A helical minibinder for a DUF7832 domain-containing protein from Akanthomyces

The surface that the binder covers on its target, a DUF7832 domain-containing protein from Akanthomyces, is formed mainly by helices and the loops beside them. Alanine, valine, proline and leucine side chains make a nonpolar strip, bordered by charged residues, many of them acidic. All structures and effects on binding described here are computed by a model rather than measured.

The target sequence, which may be one domain of the protein, is: MIAIDKASWHSGAADFPADLDPQAGGTHIGFLLTWLINSNLMSDTFDSAAIADVEARRKTGREILFDVCDYTLKNEDLSEVGKKFVEDYYNADDRDKSGNNWYLDNYERTLADDLPSMYHVEDSWENYDLIEPVIDAAYDHWRLSD

The starting binder, of 86 residues, is: SKEEEKKEVLKEKKEALLKKLEKLREEIKESGFSPDDLGFDVDDLIKELKSDDVNSFDSIFDLLIQYIIAYPKFKKKLKKREKEQQ

Backbone model:
Amino acid sequence: MIAIDKASWHSGAADFPADLDPQAGGTHIGFLLTWLINSNLMSDTFDSAAIADVEARRKTGREILFDVCDYTLKNEDLSEVGKKFVEDYYNADDRDKSGNNWYLDNYERTLADDLPSMYHVEDSWENYDLIEPVIDAAYDHWRLSD
Amino acid sequence: SKEEEKKEVLKEKKEALLKKLEKLREEIKESGFSPDDLGFDVDDLIKELKSDDVNSFDSIFDLLIQYIIAYPKFKKKLKKREKEQQ
Repeated sequence: MIAIDKASWHSGAADFPADLDPQAGGTHIGFLLTWLINSNLMSDTFDSAAIADVEARRKTGREILFDVCDYTLKNEDLSEVGKKFVEDYYNADDRDKSGNNWYLDNYERTLADDLPSMYHVEDSWENYDLIEPVIDAAYDHWRLSD
Repeated sequence: SKEEEKKEVLKEKKEALLKKLEKLREEIKESGFSPDDLGFDVDDLIKELKSDDVNSFDSIFDLLIQYIIAYPKFKKKLKKREKEQQ
């Protein structure tokens, strides 16, 4: 079991904005989870009811992250392809990546450019629809670069 | 061959992105917003895409991301102006 990211790593950090609900630490993780679900990149063992809820937009990926994943996105939640993509694209300490954009940089540029922090992004389907084509483009680029 | 397939995919992605940028340019022209109003210049993006320096998946991807980010910024400013006129 290898954690990719945890909402509590963000909400528990000293620089987390004091005015935000701790759930705000998981919004960026939830949007990636939504994209992975919609792209069929989840493990065969991942909760099928949760997949259906996100696909139908009955619940956001952040809600599933908290309700089903114990606020943690883990390698074992993903298919083999999903694991490899996220490993290359998602890196909390990724200043050494060259030739590729990484998720958190794209997230901030897309959704948080005019906000006090990335944690001020609302967990909404409108915001997901803005970040979705960015993740799509990164995935397409990743597949073509091998 | 694999090299010919990669070259054709590059051409297709470049052409597709050019169409998106040209459509965005038309919409910006109709809006009357200047590059200073928007914080980006779509004519610069088109010029870069057409240059010989943009001939790899990495270089096309960088421009595609710039387009994807620019389009909502334009729509947000247009929507804000409409609200201020109400």

The starting binder relies chiefly on its third helix, which lays Phe57, Phe61, Leu64, Ile65, Ile68 and Pro72 along the strip. Its Lys73 and Lys76 pair with target Asp113 and Asp114, while Lys13, on its first helix, pairs with target Asp140. Each trial makes one mutation in the parent sequence, meaning the best binder so far, and is judged against it.

The first trial changes phenylalanine 61 to methionine and gives a better predicted binder. Phe61 lies against target Asn101, Ala137, Ala138 and His141, whereas Met61 keeps the alanines and meets target Asn100. The binder shifts, giving up some third-helix contacts, including the hydrogen bond from Asp58 to target His141, but bringing Glu5 against target Arg143 and Leu144, and Val9 against target Asp140. A flexible side chain may let the first helix settle closer. Met61 is carried forward.

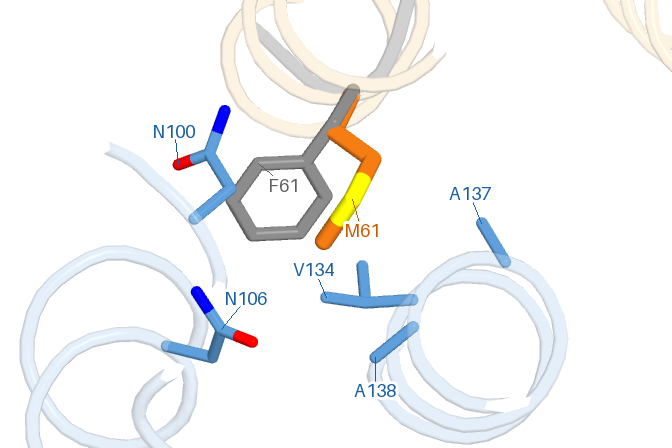
Phenylalanine 61 (gray, overlaid on the new pose) to methionine (orange), with target Asn100, Asn106, Val134, Ala137 and Ala138 in blue. In every panel, a dashed line is a polar contact in that particular model; the description keeps to bonds found in a majority of the models.

Mutating lysine 2 to glutamate, at the start of the first helix, is predicted to diminish binding. Lys2 donates a hydrogen bond to the backbone of target Arg143, which a carboxylate cannot do, and Glu2 finds no lasting partner. The binder moves, regaining some third-helix contacts while Val9 leaves target Asp140 and Lys13 leaves target Asp136 and Ala137.

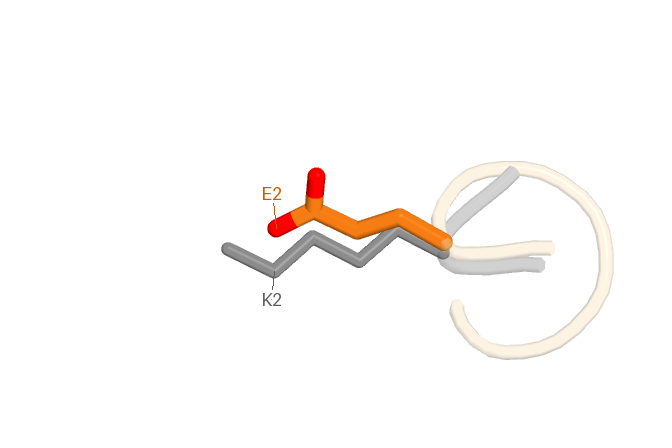
Lysine 2 to glutamate, with the parent overlaid on the new pose.

Changing aspartate 58 to alanine, in the third helix, yields a poorer predicted binder. Asp58 has a backbone hydrogen bond with target Asn100, while Ala58 makes no stable contact. The loss probably loosens the hold on this target loop.

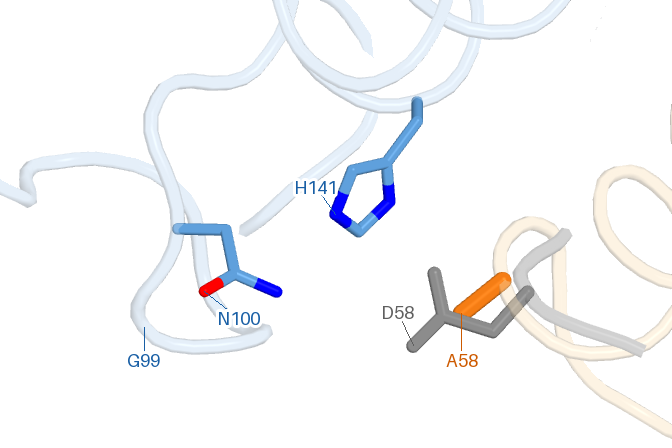
Aspartate 58 to alanine, with target Gly99, Asn100 and His141.

The next trial takes glutamate 5 to methionine, and binding is predicted to diminish. Both side chains rest on target Leu144, but only glutamate forms a salt bridge with target Arg143. Nonpolar contact alone appears insufficient at this first-helix position.

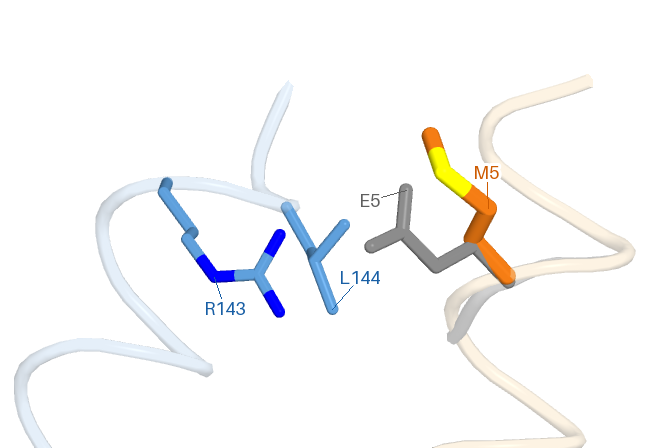
Glutamate 5 to methionine, beside target Arg143 and Leu144.

The mutation of leucine 64 to phenylalanine makes a far poorer predicted binder. Leu64 sits in the middle of the interface against target Pro133 and Val134, and with Phe64 the binder can no longer be placed reliably. A rigid ring may be too bulky where the helices meet, although no dependable structure confirms this.

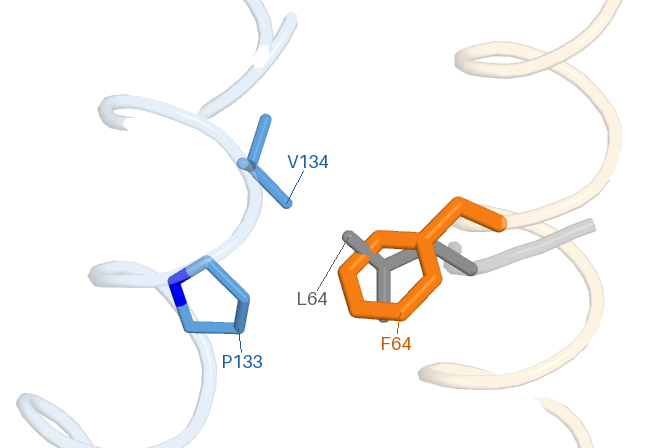
Leucine 64 to phenylalanine, with target Pro133 and Val134.

Converting aspartate 62 to glutamine is predicted to diminish binding sharply. From the third helix, Asp62 forms a hydrogen bond with target Asn100 and a salt bridge with target Arg109. Glutamine is longer and neutral, so it may suit that arrangement badly, but the variant's position on the target is too uncertain to inspect.

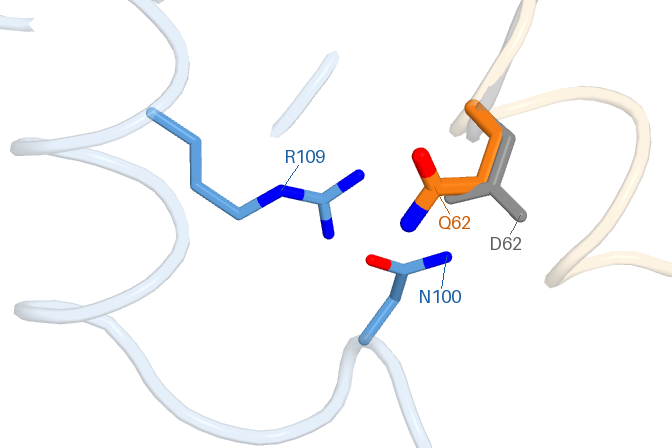
Aspartate 62 to glutamine, overlaid on the parent's pose, with target Asn100 and Arg109.

With the change of isoleucine 68 to tryptophan, the design is a poorer predicted binder. Ile68 touches target Thr110 and Leu130; the indole keeps Leu130 but trades Thr110 for Pro133 and Val134. Binder Ile69, Pro72 and Lys76 also gain contacts with target Arg109, Leu130 and Asp114, respectively. These additions do not rescue the variant, perhaps because compact isoleucine fits better beside the threonine.

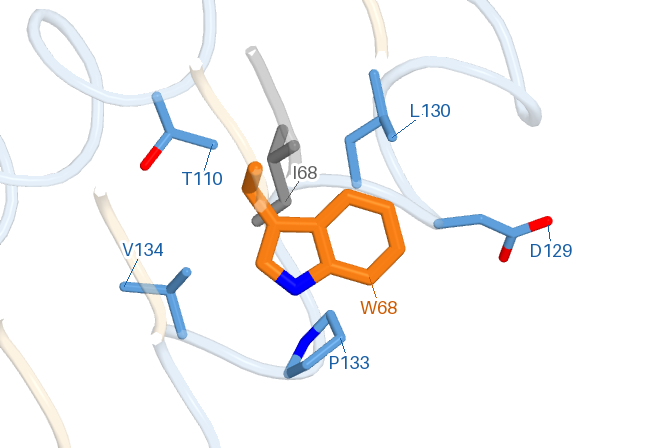
Isoleucine 68 to tryptophan, among target Thr110, Asp129, Leu130, Pro133 and Val134.

Taking methionine 61 to asparagine is predicted to diminish binding. Asn61 leaves target Ala137 and Ala138, instead hydrogen bonding to target Asn101 and touching His141. The binder shifts, and its Glu5 and Val9 lose the contacts gained in the first trial. A short polar amide seems a poor cover for the alanine patch.

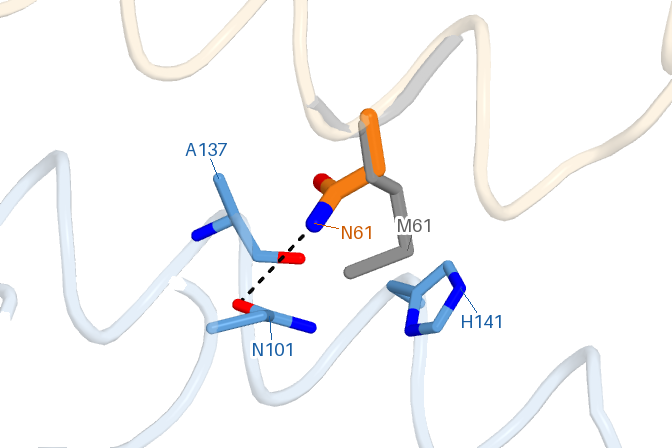
Methionine 61 to asparagine, with the parent overlaid on the new pose, near target Asn101, Ala137 and His141.

The trial of aspartate 58 to histidine produces a poorer predicted binder. Like alanine, histidine loses the backbone hydrogen bond with target Asn100 and gains nothing steady in return. Since small and large replacements both fall short, aspartate itself probably helps to position this part of the helix.

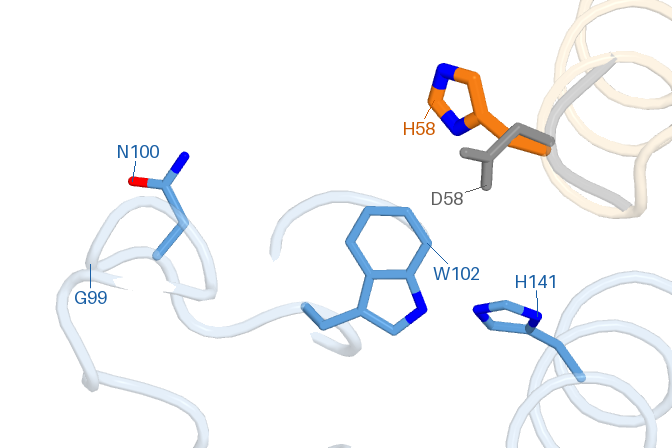
Aspartate 58 to histidine, with target Gly99, Asn100, Trp102 and His141.

Changing aspartate 62 to tryptophan gives a much poorer predicted binder. A large aromatic group replaces the carboxylate that engages target Asn100 and Arg109, and no trustworthy placement emerges. Either the bulk or the lost charge could be responsible.

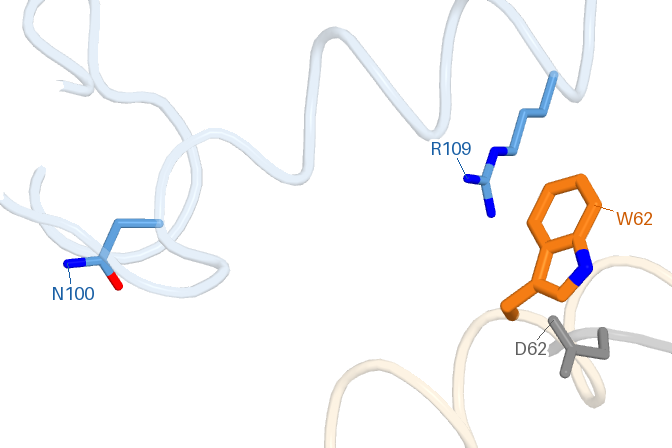
Aspartate 62 to tryptophan, near target Asn100 and Arg109.

Mutating aspartate 62 to histidine is predicted to diminish binding greatly. Again the binder has no well-defined position on the target. Histidine can form hydrogen bonds but offers no negative charge to target Arg109, which suggests that polarity alone cannot replace aspartate.

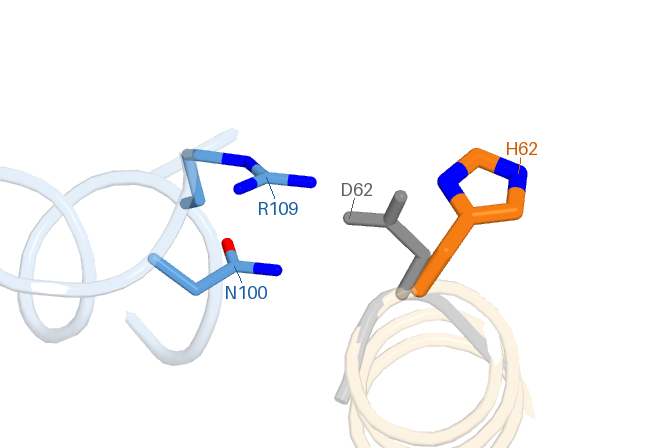
Aspartate 62 to histidine, overlaid on the parent's pose, with target Asn100 and Arg109.

The next trial changes proline 72 to glycine, and the result is a far better predicted binder. Pro72 only grazes target Leu130, and Gly72 has no steady contact. However, neighbouring binder Tyr71 now lies against target Glu126 and Leu130 and hydrogen bonds to the glutamate, while binder Asp62 and Ile65 let go of target Arg109. Proline lacks the amide hydrogen that a regular helix needs, so its removal plausibly lets the third helix relax and present the tyrosine. Gly72 joins Met61 in the parent sequence.

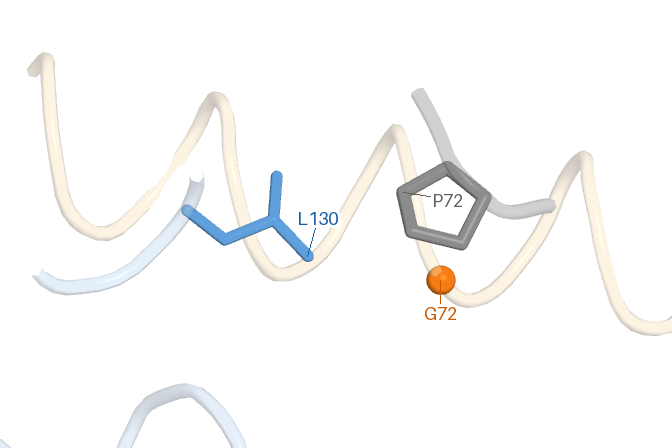
Proline 72 to glycine, beside target Leu130.

Converting lysine 76 to arginine leaves predicted binding about the same. Both residues form a salt bridge with target Asp114, and arginine's added packing there brings no evident benefit. Either positive side chain seems adequate, and the parent sequence keeps lysine.

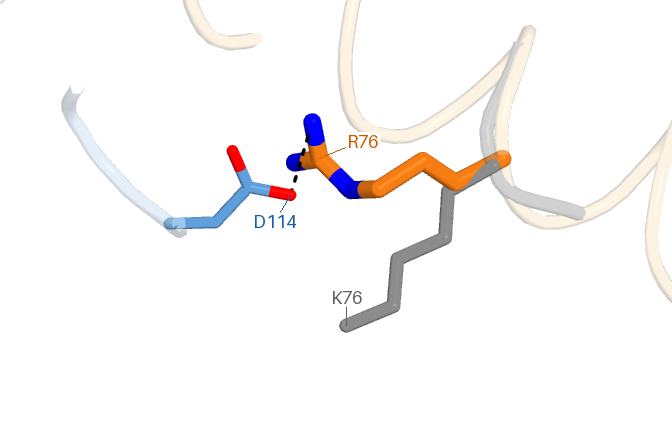
Lysine 76 to arginine, with target Asp114.

The mutation of aspartate 62 to proline makes a far poorer predicted binder. In the current parent sequence Asp62 has no persistent target contact, nor does Pro62, and binder Met61 even gains contact with target Val134. Proline probably distorts the helix, although the earlier replacements suggest that losing aspartate may matter in itself.

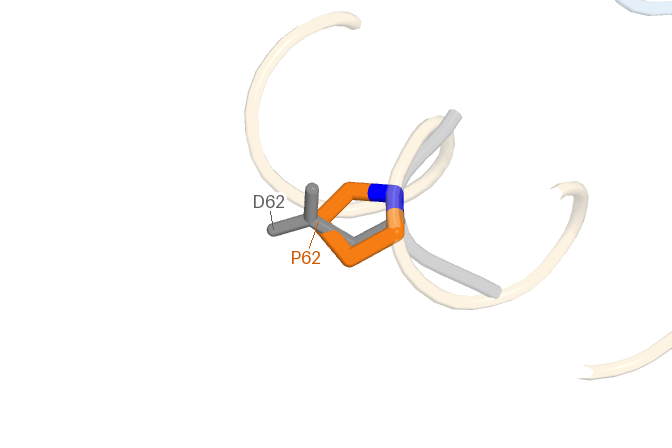
Aspartate 62 to proline, in close-up.

With the change of lysine 73 to glutamine, predicted binding is essentially unaltered. The starting salt bridge to target Asp113 is already absent from the parent sequence, and neither side chain holds the target steadily. The charge appears dispensable, but the mutation is not adopted.

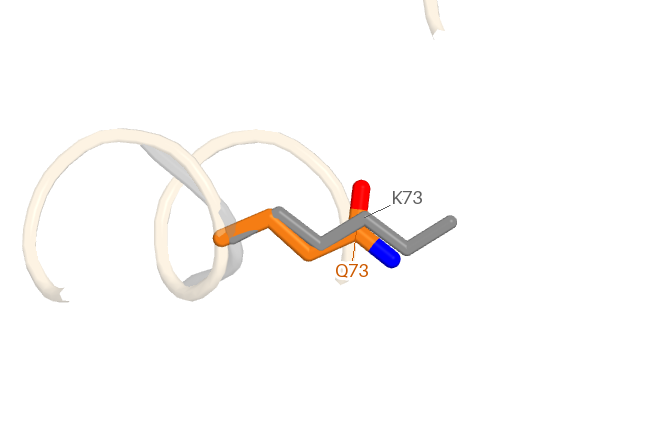
Lysine 73 to glutamine, in close-up.

Taking lysine 13 to arginine is predicted to diminish binding severely. Arg13 preserves the salt bridges to target Asp136 and Asp140, but rests against Asp136, whereas lysine lies across target Ala137 and Asp140. The fit of lysine's slender chain may therefore matter alongside its charge, and the broad guanidinium group may not reproduce it.

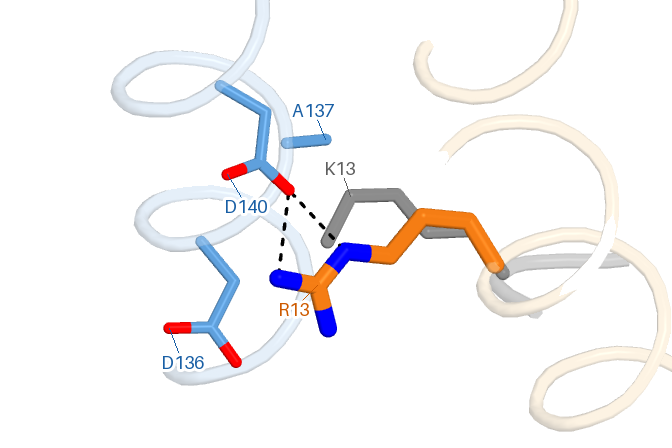
Lysine 13 to arginine, with target Asp136, Ala137 and Asp140.

Changing lysine 80 to arginine gives neither a better nor a poorer predicted binder. Near the end of the third helix, neither residue has a regular target partner and the charge is conserved. Lysine stays.

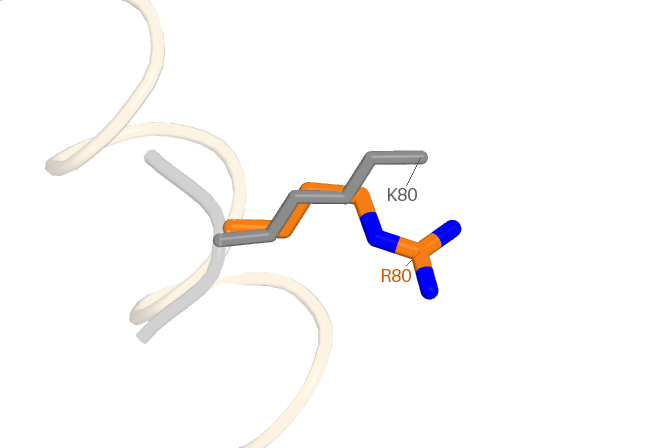
Lysine 80 to arginine, in close-up.

Mutating lysine 79 to arginine yields a much poorer predicted binder. Neither residue engages the target steadily, yet binder Ile69 loses its packing against target Asp113, as does binder Tyr71 against target Glu126. The effect seems indirect, and the contacts do not account for its size.

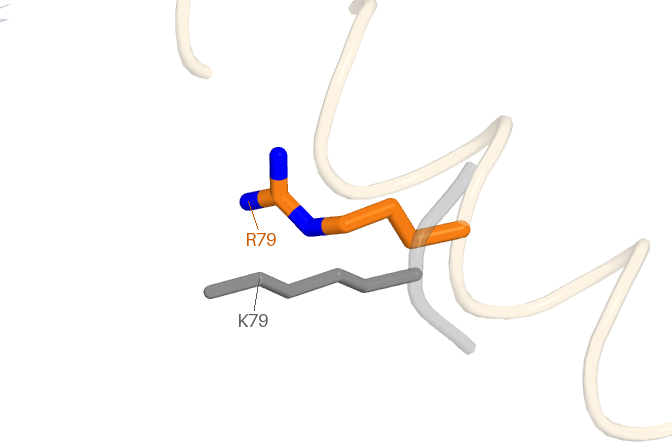
Lysine 79 to arginine, in close-up.

The best design overall carries phenylalanine 61 to methionine and proline 72 to glycine. It is a far better predicted binder than the start, with a confidently modelled interface.

Its sequence is: SKEEEKKEVLKEKKEALLKKLEKLREEIKESGFSPDDLGFDVDDLIKELKSDDVNSFDSIMDLLIQYIIAYGKFKKKLKKREKEQQ

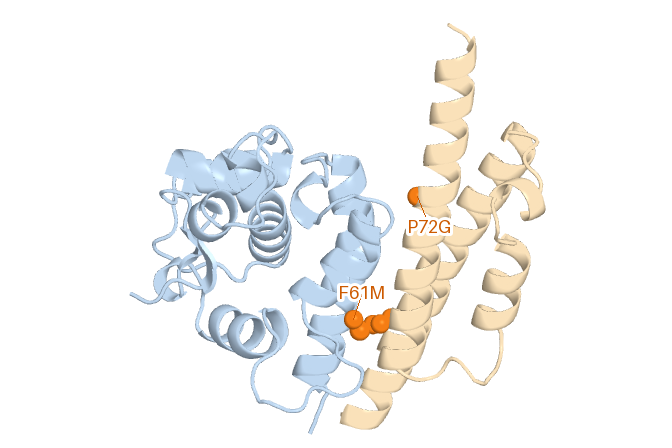
The final complex, with the target pale blue, the binder pale orange and side chains that differ from the start as orange spheres.

Against this target, the predictions favor a binder whose third helix covers the nonpolar strip with medium-sized hydrophobic side chains: Met61 on target Ala137 and Ala138, Leu64 on target Pro133 and Val134, and Ile65 and Ile68 around target Thr110. Aromatic residues sit at the ends, with Phe57 by target His141 and Leu144, and Tyr71 reaching target Glu126 and Leu130 when glycine follows it. Around this core they favor complementary charges: Glu5 for target Arg143, lysine rather than arginine at binder position 13 for target Asp136 and Asp140, and either at position 76 for target Asp114.

The predictions also favor keeping binder Lys2, Asp58, Asp62 and Lys79, although only the first steadily touches the target in the final model, while positions 73 and 80 tolerate the mutations tried. They disfavor aromatic rings at binder positions 61, 64 and 68, a short polar residue at 61, and proline within the helix that carries the interface.